Engineer: How does a nanobody grip a mostly helical surface where small and hydrophobic side chains lie among charged ones? It has to cover the nonpolar parts without leaving charges buried and unpaired. The target is a SAV-6107-like HEPN domain-containing protein from Corynebacterium, possibly just one domain of it.

Target sequence: MGNVISATTRFGRSEGARDRFLTSAHDLIEHAQGYIEAEDWALAMESAYQAALRTAGARIASSPVIARRKRLPTSAWERLVLVDERGAEWSRELSRYSGLRSRVANGIVPRPDPAVVLALFSAARQFLAEVDAEAGWLSVA

Starting nanobody: QVQLQESGGGLVQAGGSLRLSCAASGSISSNKDMTWYRQAPGKQREWVATMLFNDEKFYASSVEGRFTLSRDNAKNTVYLQMNSLKPEDTAVYYCNLLQDGDQYWGQGTQVTVSS

A model of the two together, with the target as the first chain:
Amino acid sequence: MGNVISATTRFGRSEGARDRFLTSAHDLIEHAQGYIEAEDWALAMESAYQAALRTAGARIASSPVIARRKRLPTSAWERLVLVDERGAEWSRELSRYSGLRSRVANGIVPRPDPAVVLALFSAARQFLAEVDAEAGWLSVA
Amino acid sequence: QVQLQESGGGLVQAGGSLRLSCAASGSISSNKDMTWYRQAPGKQREWVATMLFNDEKFYASSVEGRFTLSRDNAKNTVYLQMNSLKPEDTAVYYCNLLQDGDQYWGQGTQVTVSS
């Protein structure tokens, strides 16, 4: 009775936005998994990269540092750097994929290397799991 | 400063087995992914299988169920056990290490499957 644990420990607009970002990120990871199984590497890459962006959005939405700022960069990765040192570390790791993702999205590279897509997928899942834990979302193996 | 050496290739009859090894040396980080590629004459290099740093394994549909990845971390070596080999598996097999955004390639080992 008194030990009910709610995913919404703090009600507010930032928690609502964070939760929508996390829901979207989880959906995109599931899509990426399906594309990997189908060997649709371009779609897998886009889905995994977008999941990482949604995860960054969740962390940004819940940041008091970001909430106090009058002006913000337009890039999610640049915003994530401003959150804290951990945000900067994730931004460096995940922004490595931005150039290849852009070339794949534009059709210049129609089929990205599966090994690179799998590395991005793994990094995106790790980032999402970390932000889930910060948000109090249950992490079941 | 990473060097990769493949071994274990050779000539085998269809239905047979081989085990490839990829030994890594030099500055190896814990954040390493190991991948096998193959290239048959006149064809594009083809992805075969990837082992991520956390032991998660992925296989091309053409080899799933027949090929198995494993590793020995003490030796910095990844293995590809190839069972039920077919003539279409004939290729030079290359090992690749991806760590910290950099890729390193081995020289390749020839696998030939005769009918």

Analyst: Every structure and binding outcome here comes from computation, not experiment. Numbering runs sequentially along each chain, with no antibody scheme. The starting nanobody is the initial parent sequence, against which a mutation is judged.

Engineer: What does the binder mutation L52W do in CDR2?

Analyst: Predicted affinity decreases sharply. The original leucine rests against the target's L118, whereas the tryptophan variant has no reliable pose. A double ring may be too bulky beside that helix.

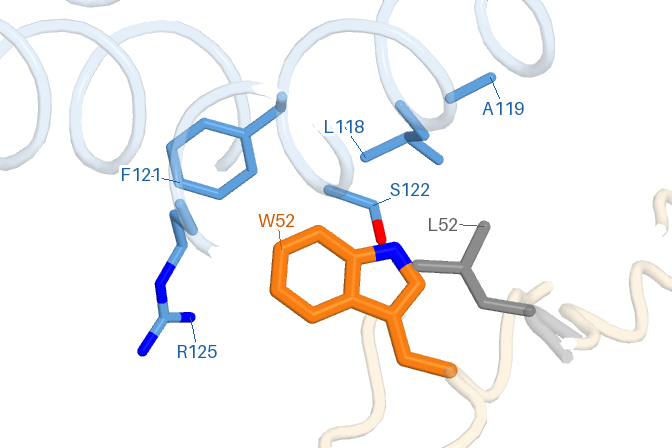
L52W beside target L118, S122 and R125, with the old side chain gray, the new one orange and target residues blue. Here and below, any dashes link polar atoms that lie close in one sampled model; the discussion ignores those that don't recur across predictions.

Engineer: And a single ring, L52F?

Analyst: It is predicted to impair binding severely. Phenylalanine is hydrophobic like leucine, yet no dependable arrangement emerges to replace the L118 contact. Shape may matter as much as oiliness.

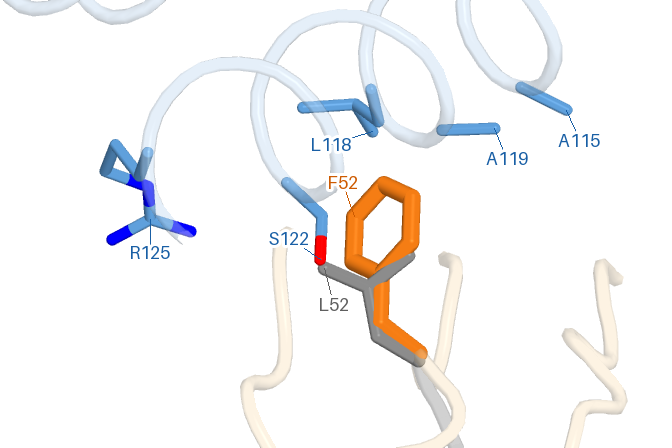
L52F overlaid on the parent pose, near target A115, L118 and S122.

Engineer: What about F58V, also in CDR2?

Analyst: Predicted affinity decreases steeply. The binder's F58 lies against both I36 and L118 of the target, and with valine the placement becomes uncertain. A short side chain probably cannot span the two.

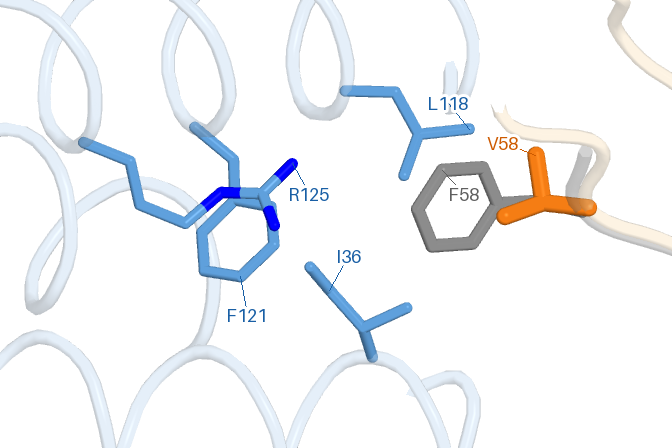
F58V overlaid on the parent pose, near target I36, L118 and F121.

Engineer: How does L52Y fare?

Analyst: It is predicted to impair binding greatly. Tyrosine brings a rigid ring and a hydroxyl to where leucine meets target L118. As with the other aromatics, the pose is too uncertain to assign new contacts.

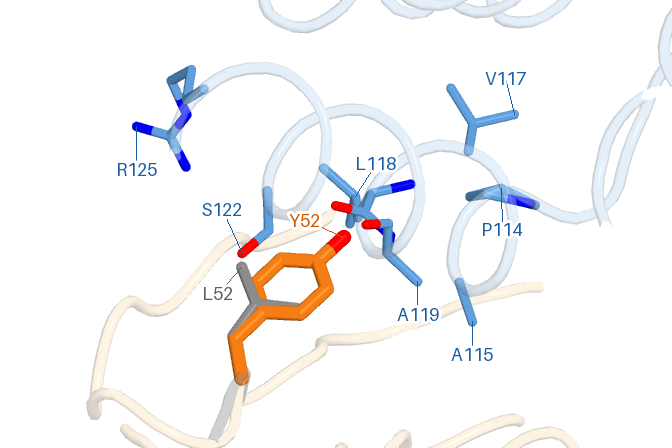
L52Y overlaid on the parent pose, near target A115, L118 and A119.

Engineer: Suppose the side chain shrinks, with L52V?

Analyst: Predicted affinity decreases by a wide margin. Valine keeps target L118 and adds S122, which the binder's F53 now reaches too. These contacts don't explain the loss, and they show that touching more residues need not mean a better fit.

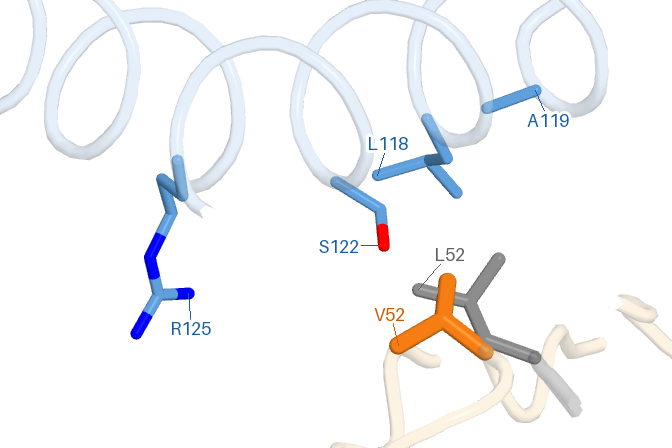
L52V with target L118, A119 and S122.

Engineer: What happens with G101F in CDR3?

Analyst: Predicted affinity increases. Glycine only grazes the target's R96, while phenylalanine settles against R96 and Y97. An aromatic face suits both arginine's flat, charged end and another ring, so it plausibly fills unused surface. G101F enters the parent sequence.

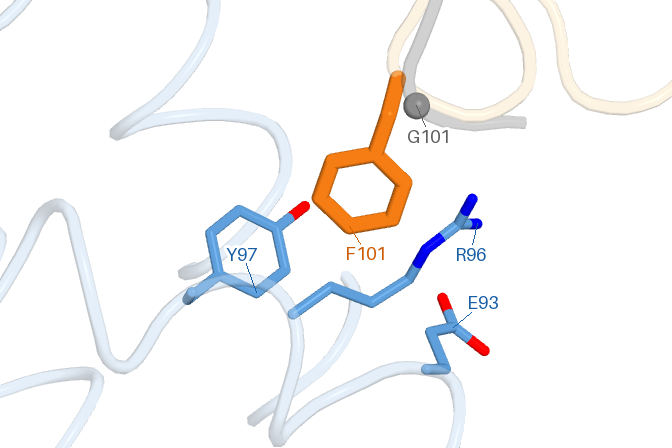
G101F with target E93, R96 and Y97.

Engineer: On that parent sequence, what does L52I do?

Analyst: It is predicted to impair binding heavily. Position 52 trades target L118 for F121 and S122. The binder's D33 gains a hydrogen bond to S122 and its L98 meets A119, but its T35 leaves A115. Isoleucine branches closer to the backbone than leucine, which may disturb the fit.

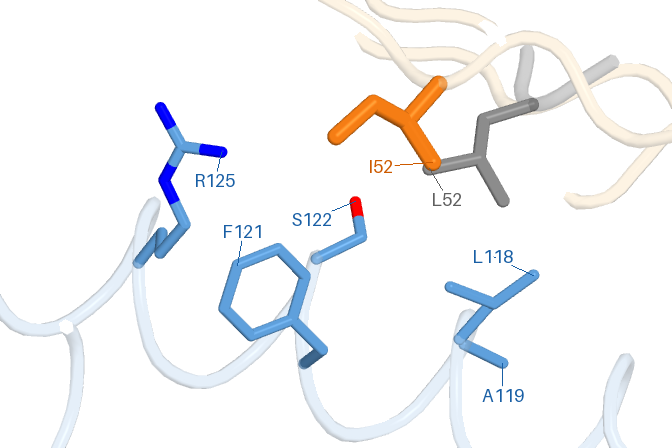
L52I with target L118, F121 and S122.

Engineer: And E56Y in CDR2?

Analyst: Predicted affinity decreases drastically. The binder's glutamate forms a salt bridge with target R125, and the tyrosine variant has no trustworthy pose. Losing the negative charge is a likely cause, though added bulk could contribute.

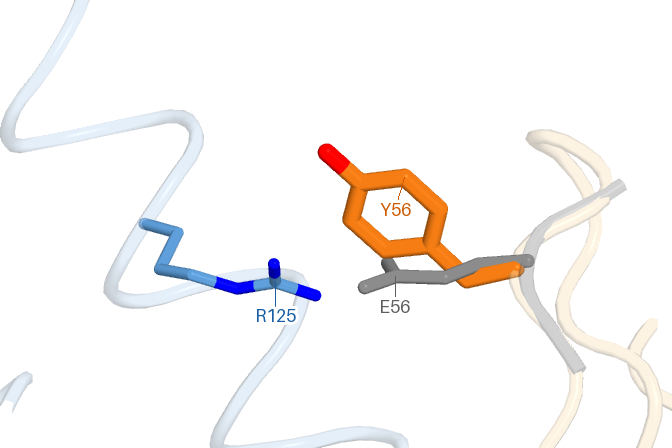
E56Y overlaid on the parent pose, near target R125.

Engineer: What does L52Y do with F101 present?

Analyst: Again, predicted affinity decreases sharply. Leucine's contact with target L118 gives way to an unresolved pose, so the CDR3 ring evidently does not compensate.

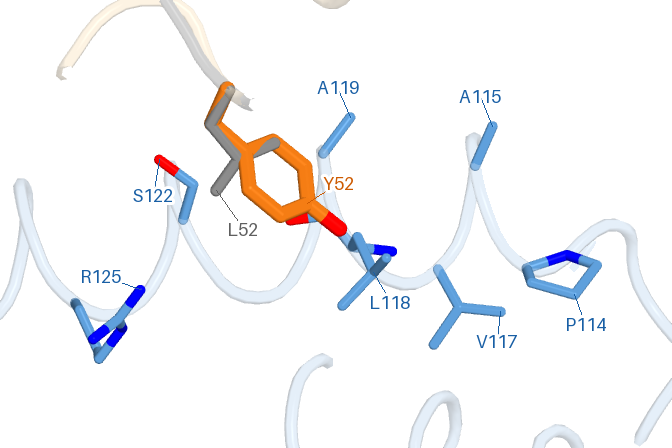
L52Y overlaid on the parent pose, near target L118, A119 and S122.

Engineer: How about a charge there, L52D?

Analyst: That is predicted to impair binding severely, and no credible pose remains. Aspartate would put a carboxylate where leucine meets the target's nonpolar L118, probably shedding water with little in return.

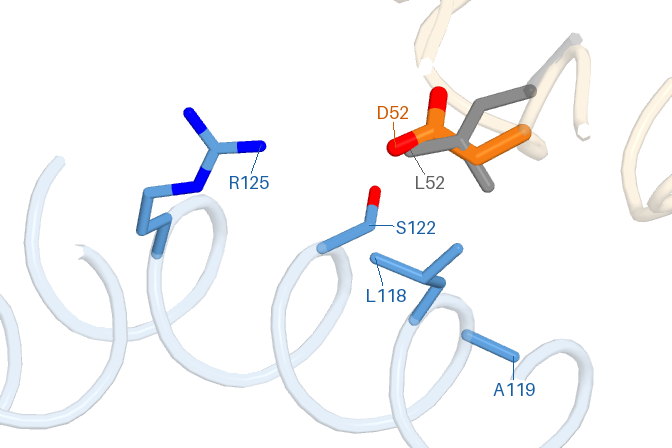
L52D overlaid on the parent pose, near target L118 and R125.

Engineer: What comes of F53G, next door?

Analyst: A large decrease in predicted affinity. In this parent sequence F53 only brushes target S122 and Q126, and glycine makes no lasting contact. So light a touch hardly explains the loss, although glycine might also loosen CDR2.

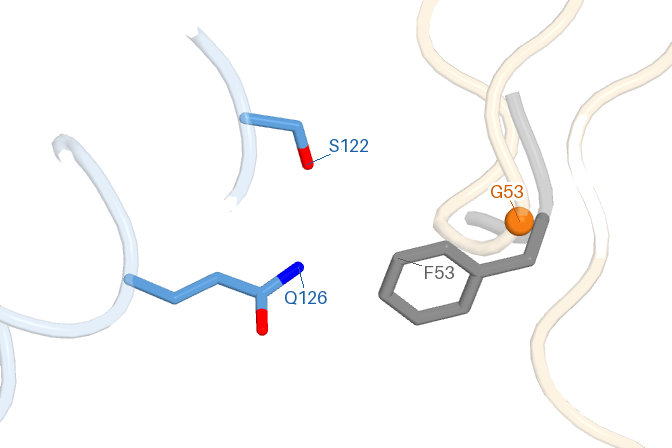
F53G with target S122 and Q126.

Engineer: And L52V alongside F101?

Analyst: Predicted affinity decreases greatly here too. Valine now rests on target S122 instead of L118. Since it also fares poorly when it keeps L118, that lost contact cannot be the whole explanation.

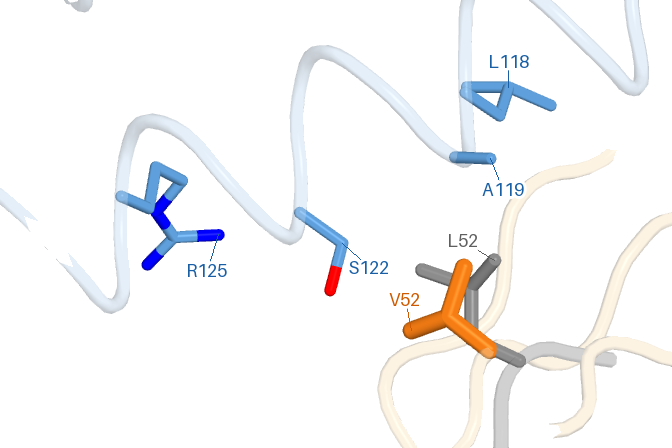
L52V with target L118, S122 and R125.

Engineer: What does adding a hydroxyl do, in F58Y?

Analyst: It is predicted to impair binding substantially. Here F58 nestles among target I36, L118 and F121, while the tyrosine variant cannot be placed with confidence. That hydrophobic cluster may offer the hydroxyl neither room nor a partner.

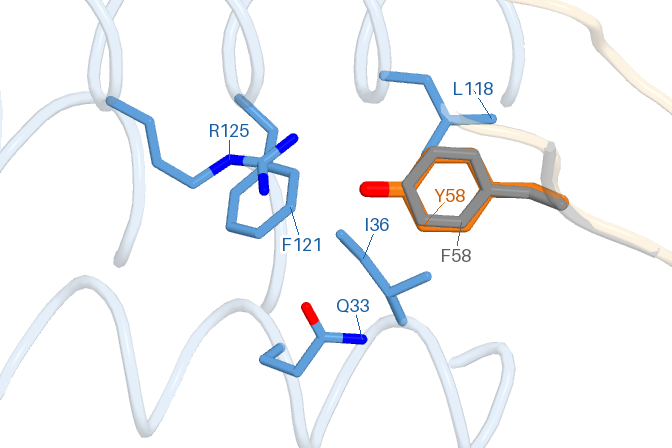
F58Y overlaid on the parent pose, near target I36, L118 and F121.

Engineer: What about F58I?

Analyst: Predicted affinity decreases steeply, and the pose shifts. Position 58 leaves the cluster for target Q33 and E37. The binder's Y37 loses its hydrogen bond to D113, T35 comes off A115, and W47 comes off P114. New contacts, from binder Y37 to P114 and L118 and a hydrogen bond from D33 to S122, apparently fall short of compensating.

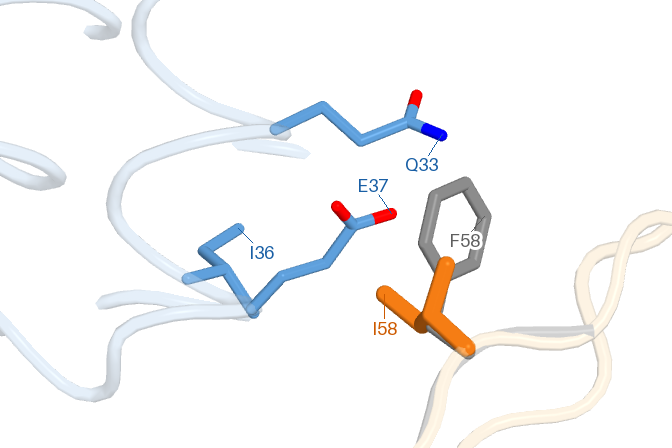
F58I with the earlier binder overlaid on the new pose, near target Q33, I36 and E37.

Engineer: How does F53Y turn out?

Analyst: It is predicted to impair binding greatly. Phenylalanine skims target S122 and Q126, but tyrosine yields no reliable pose. Those polar neighbors could in principle accommodate a hydroxyl, so the contacts leave this unexplained.

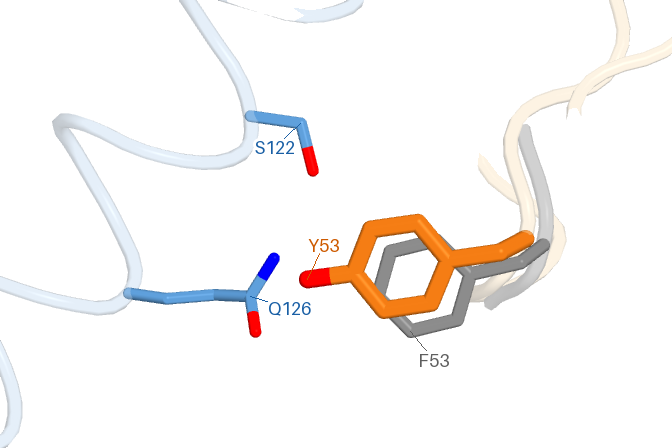
F53Y overlaid on the parent pose, near target S122 and Q126.

Engineer: What does D33F do in CDR1?

Analyst: This mutation is predicted to improve binding. Aspartate scarcely reaches target A119, whereas phenylalanine lies across A119 and S122, although the binder's L52 loses its contact with L118. Small side chains a helical turn apart likely leave a shallow surface that a ring covers better than a charge. D33F joins G101F in the parent sequence.

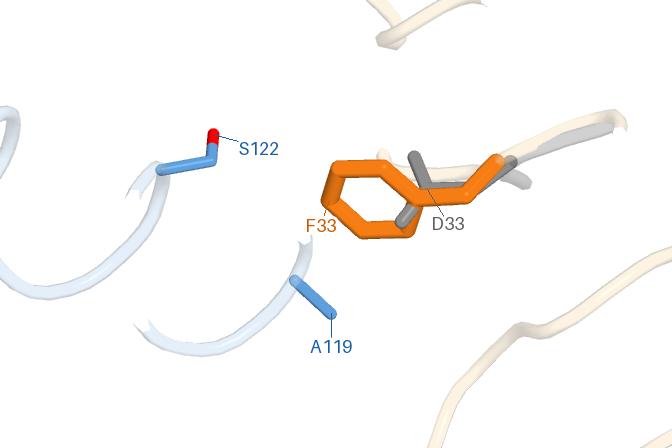
D33F with target A119 and S122.

Engineer: And the adjacent K32Y?

Analyst: Predicted affinity is essentially unchanged. Neither lysine nor tyrosine holds a contact with the target, so this ring seems to have nothing to cover. The binder's Y37 gains a hydrogen bond to the backbone of target A115, with no evident benefit. The parent sequence keeps K32.

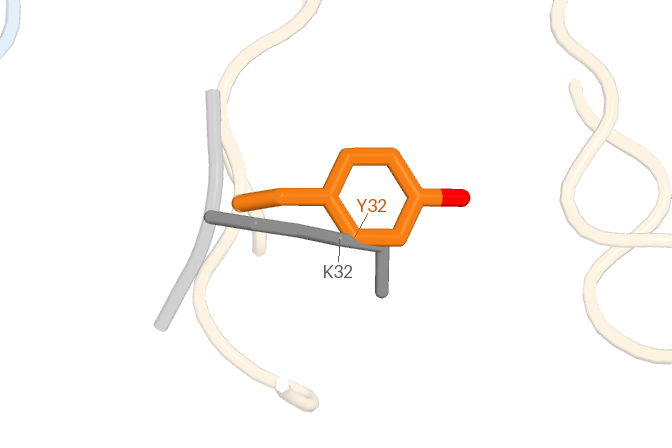
K32Y, with no target residue near enough to draw.

Engineer: What does F58I do with F33 present?

Analyst: Predicted affinity stays about level. Isoleucine only grazes target I36 and L118, where phenylalanine sits firmly. The binder's Y37 swaps its hydrogen bond with D113 for one to the A115 backbone and also meets P114. The two parent sequences given F58I differ only by D33F, so F33 may steady the interface enough to tolerate it. With no gain, F58 stays.

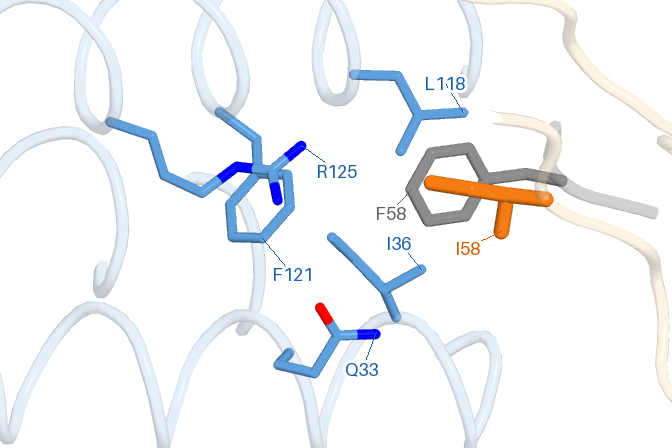
F58I with target I36, L118 and F121.

Engineer: Which design comes out best overall?

Analyst: The one carrying G101F and D33F. Its predicted affinity is far above that of the starting nanobody, and its interface is modelled with confidence.

Final nanobody: QVQLQESGGGLVQAGGSLRLSCAASGSISSNKFMTWYRQAPGKQREWVATMLFNDEKFYASSVEGRFTLSRDNAKNTVYLQMNSLKPEDTAVYYCNLLQDFDQYWGQGTQVTVSS

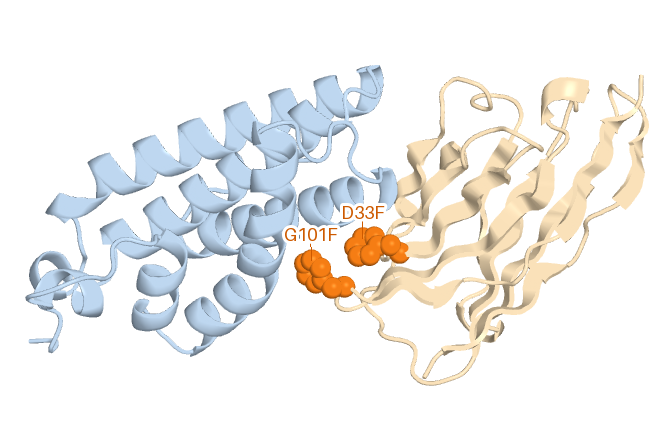
The final complex, with the target pale blue, the binder pale orange and the side chains that differ from the start as orange spheres.

Engineer: So what does this target want from a binder?

Analyst: The predictions favor nonpolar coverage of its helices, flanked by matched polar contacts. Phenylalanine suits binder position 33, over target A119 and S122, and position 101, against R96 and Y97. Both mutations turn a marginal touch into real packing, while a ring out of reach at 32 adds nothing.

The modelled core also has binder F58 on I36 and L118, T50 on L118, W47 on W41 and P114, T35 on A115, and L98 on A115 and V116. Binder E56 supplies a negative charge for R125, while Y37 and S61 hydrogen bond to D113 and E39. Of these binder positions, only 56 and 58 are varied, so the others' roles rest on contacts alone.

The predictions also favor leaving CDR2 intact, with leucine at 52, phenylalanine at 53 beside target Q126, glutamate at 56 and phenylalanine at 58. Larger, smaller, differently branched and acidic replacements for L52 all fare poorly, though none is tried after D33F removes its L118 contact. Glycine or tyrosine at 53, tyrosine at 56, and valine or tyrosine at 58 are likewise disfavored, and isoleucine at 58 is tolerated only alongside F33.